Side-chain replacements in an antibody against excinuclease ABC subunit C

The target, excinuclease ABC subunit C from Algoriphagus, possibly a single domain of it: MPCYFYILYSTKLDKFYVGHTCEDLGERVRKHLTNHQGFTSKAKDWELVYFEEYNDKKEAFSRERQVKSWKSKKRIKELIESKS

The starting antibody Fv, with heavy (HC) and light (LC) chains: VH: EVQLQQSGPELVKPGASVKMSCKASGYTSTDDYINWVKQSHGKSLEWIGRIFSYPTFPFYNQKFKGKATLTVDKSSRTAHMELRSLTSADSALYFCVRRGQYDHRLLDYWGQGTTVTVSS VL: DILLTQSPAILSVSPGERVSFSCRASQSIHDYLHWYQQRTNGSPRLVIKYASDLESGIPSRFSGSGSGTDFTLSINSVESEDIADYYCQQSLIIPRTFGGGTKLEIK

Predicted complex (target, then binder):
Amino acid sequence: MPCYFYILYSTKLDKFYVGHTCEDLGERVRKHLTNHQGFTSKAKDWELVYFEEYNDKKEAFSRERQVKSWKSKKRIKELIESKS
Amino acid sequence: EVQLQQSGPELVKPGASVKMSCKASGYTSTDDYINWVKQSHGKSLEWIGRIFSYPTFPFYNQKFKGKATLTVDKSSRTAHMELRSLTSADSALYFCVRRGQYDHRLLDYWGQGTTVTVSS
Amino acid sequence: DILLTQSPAILSVSPGERVSFSCRASQSIHDYLHWYQQRTNGSPRLVIKYASDLESGIPSRFSGSGSGTDFTLSINSVESEDIADYYCQQSLIIPRTFGGGTKLEIK
């Protein structure tokens, strides 16, 4: 059962959201677009711009914490752009 | 009903640049995504990128970084795409495409296309 | 990037026949797959969204199915107005990508 580290971007807000999930990635993205609460409820234009697949939740969560610790839009953009 | 009117065909020399326009008219929401799509001879379609009118942050397909520059003039509701350092590989039909009213994932409203022909 | 492979390149059928178009994704895109019709000298037009949802104004003879990596567009009784190129497109992740297209001909 795959788990994911993922990044969403909202052009309207000019903001990234970083998360992880072990549920179906498409369904997780759909929930963000319909959620009435939380950070991603502030816009309707969130798009998945990056993800990494992992075999277990601990690895995906660890990746999420690592990327959040950067506190840097620039480093997030570089990560997204390094993957083609 | 949203209508996208694109600028006319361009005949240009290799090494030059071209800037084409895409103007939205009619009823529409205030949130404007404009996507750009290249259709090469032989019909293949490639997504070039998209831009939002404010804040202006273009997102590019990696294949088109350095080739295409997307901009928007919010006051005239006109999007522009500039292609630089043109070669014969850039000869194509270029569409601007607007997203669906409530679903930014859909490419619903297509302009008529701008033909670019690069010849020596 | 997610690669979409369409097959066959050309479908040649008689009026009234059922036809199916295939699109295969290089990795799961769930139901984030859309189908477009492009007639000669025209712009692409959305036909099916989210794998199976018929777009408003499209005849009911069009249908879509599939999820994950394998998707099908079907026309249950082809009419002459259906002569066009058909493209699949994924919207799960940027960059958006298109299949190479399938040309529908009437013999």
């Amino acid at each position: 059962m795959p788990c994911y580290f993922y990044i969403l971007y909202s052009t309207k807000l000019d903001k990234f959201y970083v998360g992880h999930t072990c549920e179906d990635l498409g369904e997780r993205v759909r929930k963000h677009l319909t959620n009435h609460q939380g950070f991603t409820s502030k816009a309707k234009d969130w798009e998945l711009v990056y993800f990494e697949e992992y075999n277990d939740k601990k690895e995906a969560f660890s990746r999420e914490r690592q990327v959040k610790s950067w506190k840097s839009k620039k480093r997030i953009k570089e990560l997204i752009e390094s993957k083609s | 009903e949203v209508q996208l009117q694109q600028s006319g065909p361009e005949l240009v020399k290799p090494g030059a640049s071209v800037k084409m326009s895409c103007k939205a008219s009619g009823y529409t929401s205030t949130d404007d995504y404009i996507n750009w799509v290249k259709q090469s001879h032989g019909k293949s379609l490639e997504w070039i990128g998209r831009i939002f009118s404010y804040p202006t942050f273009p997102f590019y397909n990696q294949k088109f970084k350095g080739k295409a520059t997307l901009t928007v003039d919010k006051s005239s509701r006109t999007a522009h795409m500039e292609l630089r350092s043109l070669t014969s590989a850039d000869s194509a039909l270029y569409f601007c495409v607007r997203r669906g009213q409530y679903d930014h994932r859909l490419l619903d409203y297509w302009g008529q296309g701008t033909t670019v022909t690069v010849s020596s | 990037d997610i690669l979409l492979t369409q097959s066959p390149a050309i479908l040649s059928v008689s009026p009234g026949e059922r036809v199916s178009f295939s699109c295969r994704a290089s990795q799961s895109i769930h139901d984030y797959l859309h189908w477009y019709q492009q007639r000669t000298n025209g712009s692409p037009r959305l036909v099916i969204k989210y794998a199976s949802d018929l777009e408003s104004g499209i005849p009911s003879r069009f249908s879509g199915s599939g999820s994950g990596t394998d998707f099908t567009l079907s026309i249950n009784s082809v009419e002459s107005e259906d002569i066009a190129d058909y493209y699949c497109q994924q919207s799960l992740i940027i960059p958006r990508t298109f299949g190479g297209g399938t040309k529908l001909e009437i013999k």

The site spans a helix carrying Gly26, Val29, Arg30 and Leu33, strands carrying Tyr9, Phe16 and Glu47 to Phe51, the helix around Lys77 and Ile80, and loops holding Thr11, Asp24 and Asp45. Antibody residues are numbered sequentially along each chain and marked HC or LC; unmarked residues are the target's. All structures and outcomes here are computed, and none has been tested by experiment.

Each mutant is compared with the template, the best design so far. The starting antibody has no reliable placement on the target, so its contacts are unknown.

The first mutant changes HC tyrosine 33 to threonine, HC phenylalanine 52 to threonine, HC phenylalanine 59 to isoleucine and LC isoleucine 94 to valine. It comes out behind in the prediction. Every side chain shrinks, but with the placement still uncertain, no contact explains the result.

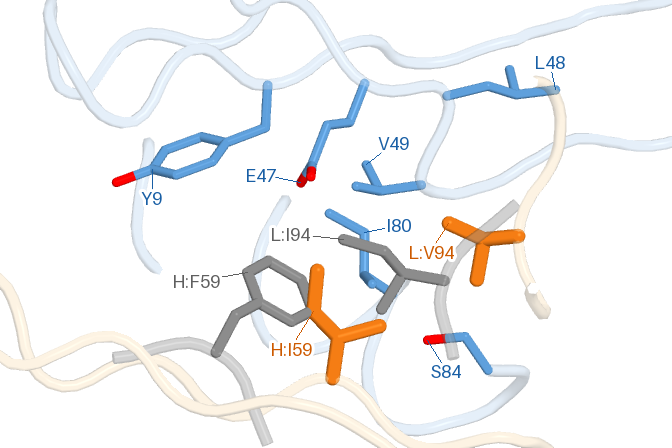
LC isoleucine 94 to valine and HC phenylalanine 59 to isoleucine near Tyr9, Glu47 and Val49, with old side chains gray, new ones orange and target residues blue. These views use one predicted model apiece and draw its polar contacts as dashes; the text follows the consensus of the predictions, so the two can differ.

Next, HC aspartate 31 to tryptophan in CDR-H1 is paired with LC tyrosine 32 to glycine in CDR-L1. The pair is predicted to be damaging. One loop gains a ring and the other loses one, and the antibody remains unplaced.

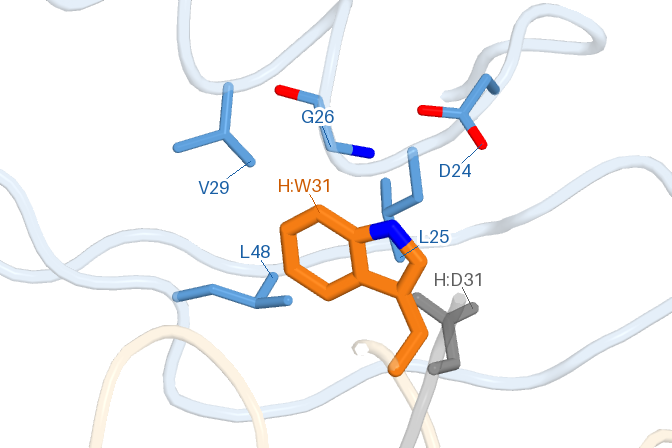
HC aspartate 31 to tryptophan near Asp24, Gly26 and Val29, with the template laid onto the mutant's pose.

Another mutant combines HC proline 55 to isoleucine with LC aspartate 31 to serine. This comes out behind, again without a dependable pose to interpret. The starting antibody remains the template.

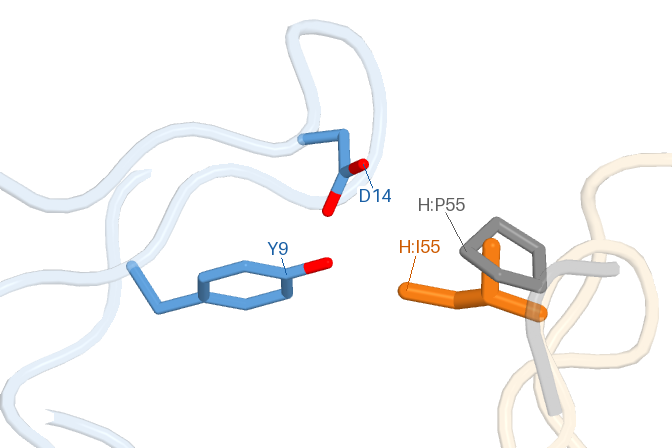
HC proline 55 to isoleucine near Tyr9 and Asp14, with the template laid onto the mutant's pose.

HC phenylalanine 52 to histidine, in CDR-H2, is tried with LC histidine 30 to asparagine, in CDR-L1. The mutant comes out ahead in the prediction and becomes the template, now with a well-defined pose. HC His52 rests against Thr11, while LC Asn30 lies against Gly26 and hydrogen-bonds to Asp24, Glu27 and Arg30. An amide both donates and accepts hydrogen bonds, which may suit this patch of mixed charge, though either replacement could be responsible.

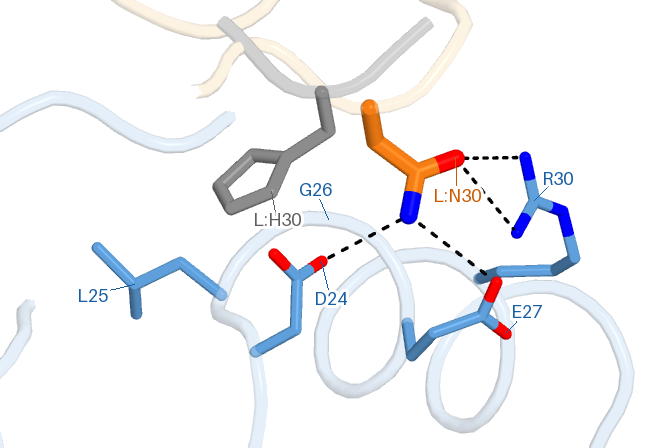
LC histidine 30 to asparagine beside Asp24, Gly26, Glu27 and Arg30.

The following mutant changes HC tyrosine 33 to arginine, HC phenylalanine 59 to leucine, HC histidine 104 to tyrosine and LC tyrosine 32 to proline. In the template, HC Tyr33 hydrogen-bonds to Thr11 and Asp45, and HC Phe59 touches Tyr9 and Val49. HC His104 meets Asp45, Glu47 and the Trp46 backbone, and LC Tyr32 hydrogen-bonds to the Gly26 backbone. The set is predicted to be severely damaging. The pose dissolves, plausibly because so many contacts are disturbed together.

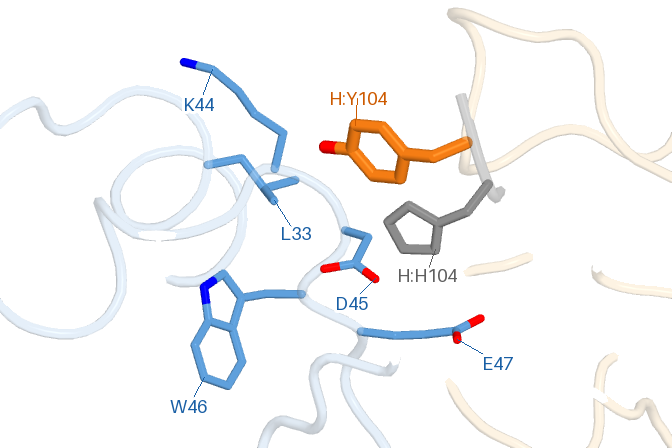
HC histidine 104 to tyrosine near Asp45, Trp46 and Glu47, with the mutant laid onto the template's pose.

HC histidine 104 to lysine is then combined with LC aspartate 31 to glutamate, LC tyrosine 32 to leucine and LC isoleucine 93 to methionine. Besides the contacts of HC His104 and LC Tyr32, this involves a salt bridge from LC Asp31 to Arg30 and the fit of LC Ile93 along Leu48 to Phe51. The mutant falls far behind in the prediction and cannot be placed. Glutamate keeps the charge and methionine the hydrophobicity, but both reach farther, so geometry may be part of the problem.

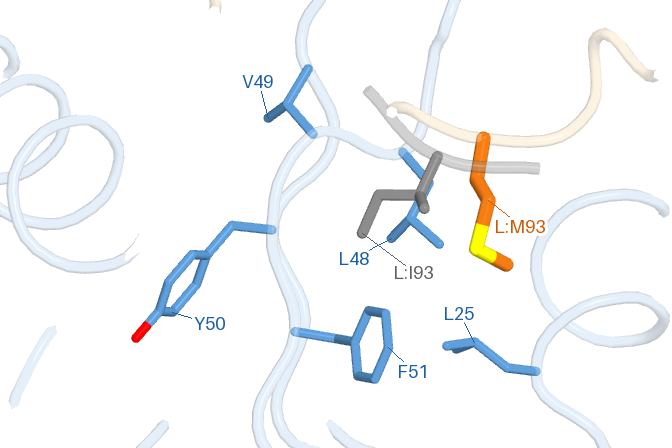
LC isoleucine 93 to methionine beside Leu48, Val49, Tyr50 and Phe51.

A single replacement, HC phenylalanine 57 to lysine, alters a residue lying against Lys77. It is predicted to be damaging, and the pose becomes uncertain. A ring can cover the hydrocarbon stem of Lys77, whereas another lysine probably brings repelling charges together.

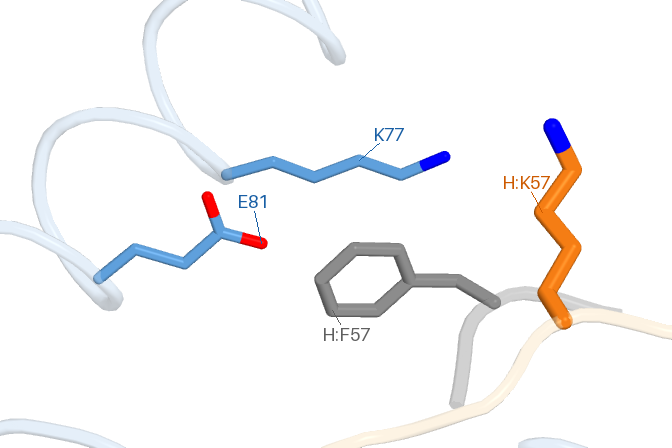
HC phenylalanine 57 to lysine near Lys77 and Glu81, with the mutant laid onto the template's pose.

HC tyrosine 33 to lysine, also alone, replaces the ring that hydrogen-bonds to Thr11 and Asp45. This mutant comes out behind, with no settled pose. Although lysine could pair with Asp45, a flexible chain may hold its polar tip less precisely than a ring does.

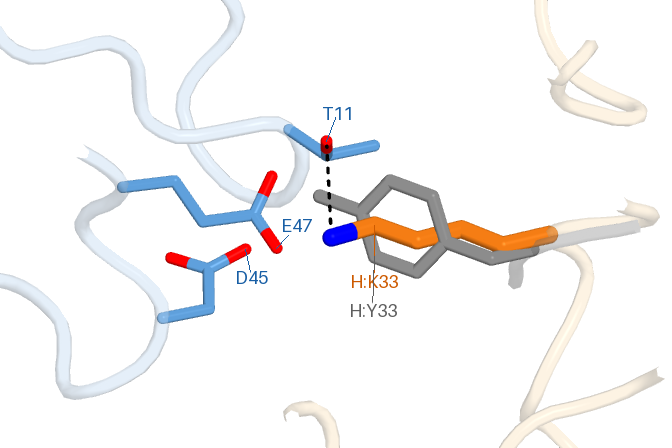
HC tyrosine 33 to lysine near Thr11, Asp45 and Glu47.

In CDR-L3, LC leucine 92 to methionine changes a residue touching Leu48. The prediction puts it behind the template, and the placement turns unreliable. Both residues are hydrophobic, so leucine's compact, branched shape may be what matters.

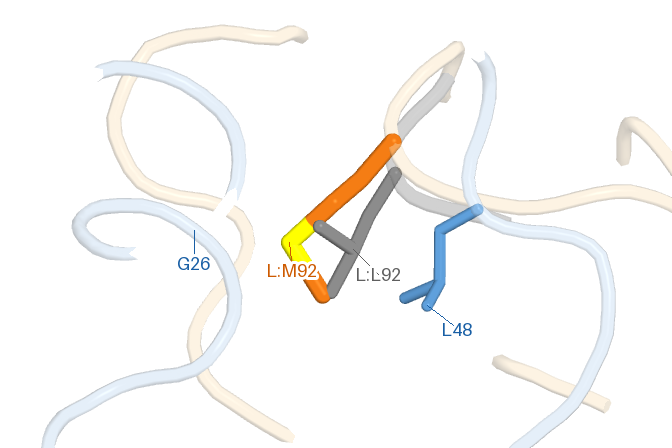
LC leucine 92 to methionine near Gly26 and Leu48.

The next mutant carries HC arginine 50 to phenylalanine, LC asparagine 30 to glycine, LC isoleucine 93 to valine and LC isoleucine 94 to tryptophan. HC Arg50 forms a salt bridge with Glu47, and LC Asn30 bonds to Asp24, Glu27 and Arg30. The isoleucines line the target strand, with LC Ile94 bonded to Leu48 backbone to backbone. The combination is predicted to be very damaging. No clear pose survives, and the lost salt bridge, lost amide and reshaped strand contact could each contribute.

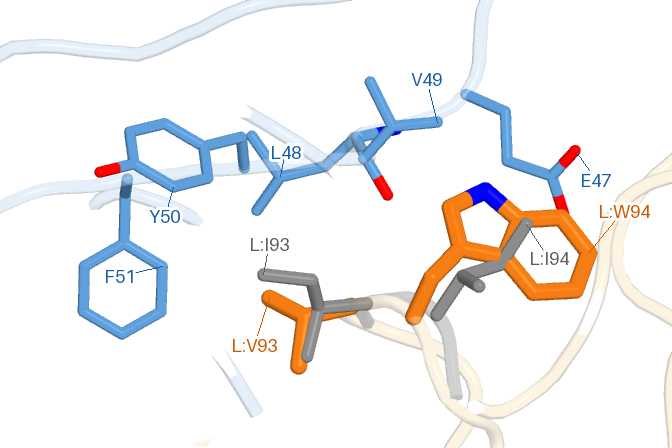
LC isoleucine 93 to valine and LC isoleucine 94 to tryptophan along Glu47 to Phe51, with the mutant laid onto the template's pose.

HC tyrosine 33 to lysine returns alongside HC phenylalanine 57 to tryptophan, LC serine 28 to histidine and LC leucine 92 to serine. The old residues touch, respectively, Thr11 and Asp45, Lys77, Asp24 and Leu48. This mutant comes out far behind and loses its placement. The lysine is unfavorable even alone, and the others appear to add to the cost.

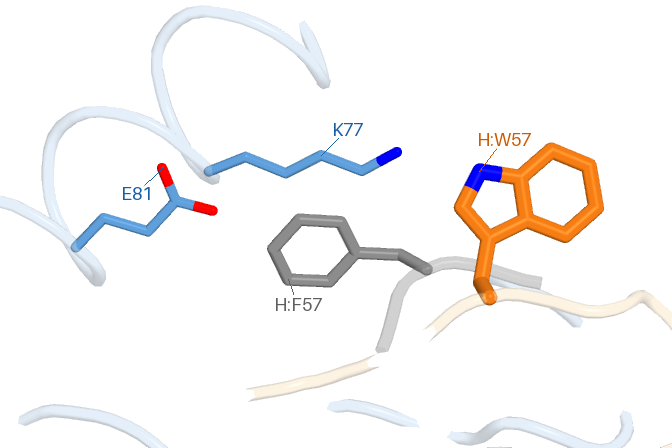
HC phenylalanine 57 to tryptophan near Lys77 and Glu81, with the mutant laid onto the template's pose.

LC tyrosine 32 to phenylalanine removes only a hydroxyl from the residue that touches Gly26 and hydrogen-bonds to its backbone. The replacement is predicted to be advantageous and joins the template. The ring now lies along Gly26, Val29, Arg30 and Leu33, while LC Leu92 reaches Val29 and HC Arg50 bonds to Thr11. Hydrogen bonds from HC His104 to Trp46 and from LC Asn30 to Arg30 disappear. Without its hydroxyl, the ring probably settles more fully onto the nonpolar face of the helix, outweighing those losses.

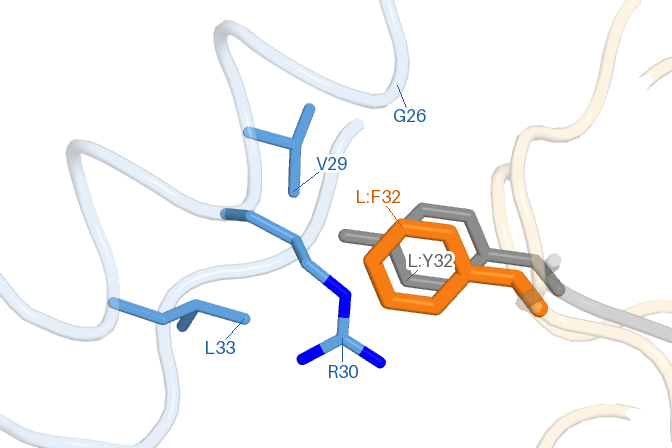
LC tyrosine 32 to phenylalanine against Gly26, Val29, Arg30 and Leu33.

HC tyrosine 33 to histidine is tested with HC proline 58 to lysine, HC histidine 104 to proline and LC glutamate 55 to asparagine. HC Tyr33 bonds to Thr11 and Asp45, HC His104 touches Asp45 and Glu47, and the other two have no consistent contact. The mutant comes out far ahead in the prediction, and all four replacements enter the template.

HC His33 keeps the bond to Thr11, HC Pro104 still meets Asp45 and Glu47, HC Lys58 grazes Glu81 and Ser84, and LC Asn55 stays clear. Nearby, the HC Thr56 backbone gains a hydrogen bond to Lys77, and HC Phe57 and HC Phe59 reach Ile80. HC Arg50 and HC His52 leave Thr11, and HC Phe59 leaves Tyr9. CDR-H2 seems to seat better against the Lys77 helix, but no single replacement can be credited.

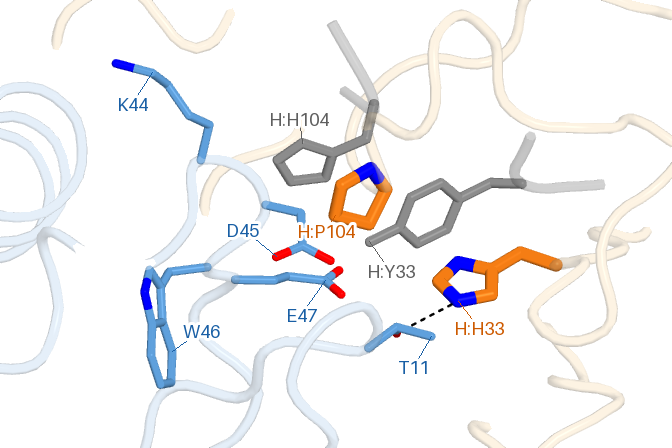
HC histidine 104 to proline and HC tyrosine 33 to histidine near Thr11, Asp45 and Glu47.

Another mutant changes HC phenylalanine 57 to tryptophan, LC phenylalanine 32 to glutamate, LC tyrosine 50 to glutamate and LC arginine 96 to histidine. HC Phe57 now nestles among Tyr9, Phe16, Lys77, Ile80 and Glu81, and LC Phe32 covers the Val29 helix. LC Tyr50 brushes Arg30, and LC Arg96 forms a salt bridge with Glu47. The prediction is one of severe damage, with no trustworthy pose. Likely causes include a charge on a nonpolar surface, a lost salt bridge and an oversized ring.

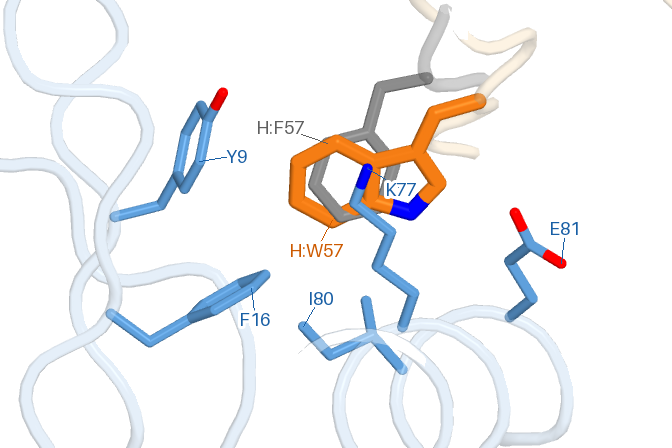
HC phenylalanine 57 to tryptophan among Tyr9, Phe16, Lys77, Ile80 and Glu81.

LC asparagine 30 to glutamine lengthens a side chain that now touches only Gly26. It comes out far behind in the prediction. The glutamine reaches Glu27 as well, and a few HC contacts appear, but HC Thr56 loses its bond to Lys77 and HC Phe57 leaves Ile80 and Glu81. The extra length may tilt the whole antibody, spoiling a distant part of the interface.

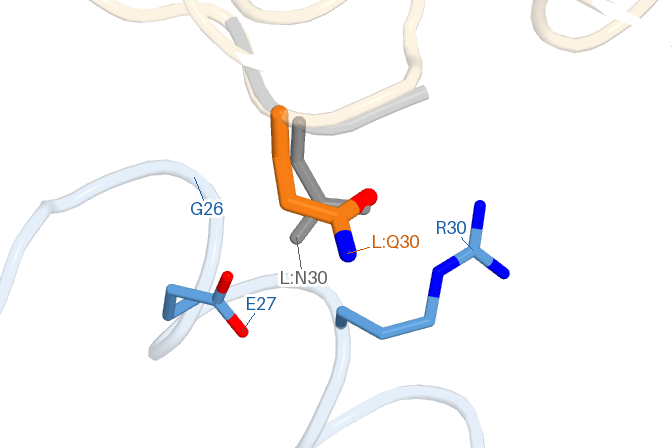
LC asparagine 30 to glutamine beside Gly26, Glu27 and Arg30.

HC proline 55 to isoleucine is paired with LC leucine 92 to methionine. The proline touches Asp14, and the leucine Gly26 and Val29. Together they are predicted to be strongly damaging. HC Ile55 keeps Asp14, but LC Met92 moves to Leu48, HC Phe57 leaves Tyr9 and Ile80, and the bond from HC Thr56 to Lys77 breaks. The methionine, unfavorable alone earlier, probably shares the blame.

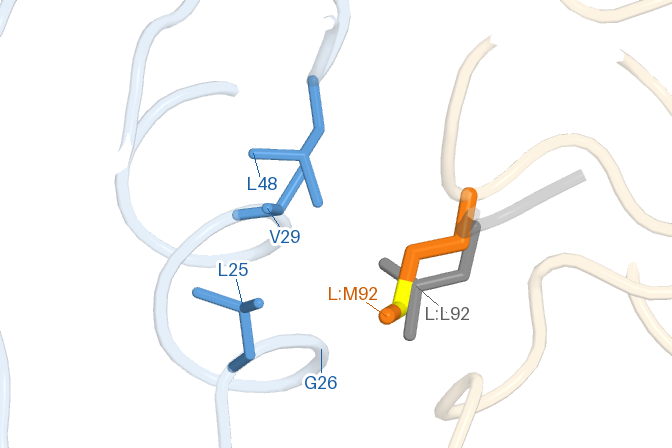
LC leucine 92 to methionine near Gly26, Val29 and Leu48.

HC proline 55 to phenylalanine comes with LC arginine 96 to lysine, altering the Asp14 contact and a salt bridge to Glu47. This mutant lands far behind in the prediction. HC Phe55 only skims Thr11 and Asp14, LC Lys96 hardly reaches Glu47, and HC Thr56 again loses Lys77. Proline may brace the loop, and lysine may lack the reach of arginine's broad tip, though the pair does not separate these effects.

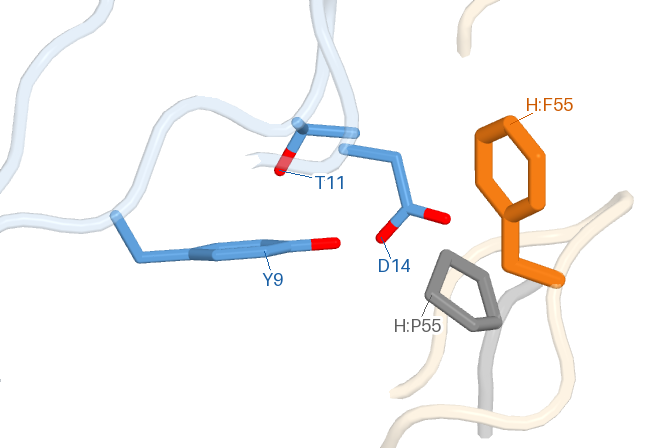
HC proline 55 to phenylalanine near Tyr9, Thr11 and Asp14.

The best design is therefore the template carrying HC His33, His52, Lys58 and Pro104 with LC Asn30, Phe32 and Asn55. It comes out far ahead of the start, with a confidently predicted interface.

Its sequence: VH: EVQLQQSGPELVKPGASVKMSCKASGYTSTDDHINWVKQSHGKSLEWIGRIHSYPTFKFYNQKFKGKATLTVDKSSRTAHMELRSLTSADSALYFCVRRGQYDPRLLDYWGQGTTVTVSS VL: DILLTQSPAILSVSPGERVSFSCRASQSINDFLHWYQQRTNGSPRLVIKYASDLNSGIPSRFSGSGSGTDFTLSINSVESEDIADYYCQQSLIIPRTFGGGTKLEIK

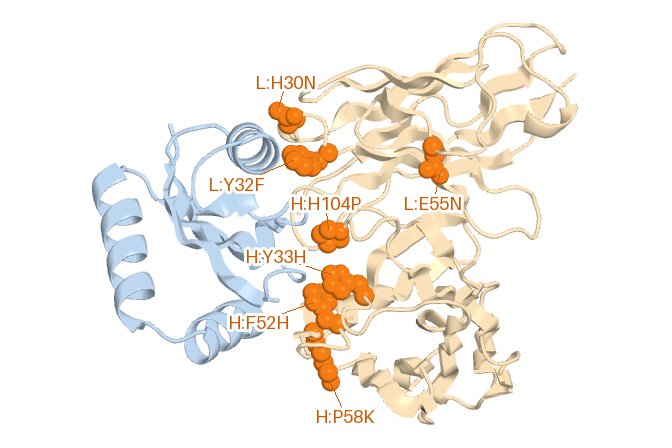
The final complex, with the target pale blue, the antibody pale orange and side chains that differ from the start as orange spheres.

For this target, the predictions favor phenylalanine at LC 32 against the Val29 helix and at HC 57 and 59 around Ile80, with the HC Thr56 backbone bonded to Lys77. They favor branched hydrophobic residues at LC 92 to 94, covering Val29, Phe51 and Val49. The favored design meets Glu47 with arginines at HC 50 and LC 96, Arg30 with aspartate at LC 31, and Thr11 with a hydrogen-bonding ring at HC 33. It keeps a short amide at LC 30 and prolines at HC 55 and 104.

The predictions disfavor lysine at HC 33 or 57, glutamine at LC 30 and methionine at LC 92. More tentatively, they argue against replacing either arginine at Glu47, and against changes that pull CDR-H2 away from Lys77 and Ile80, even when new contacts appear elsewhere.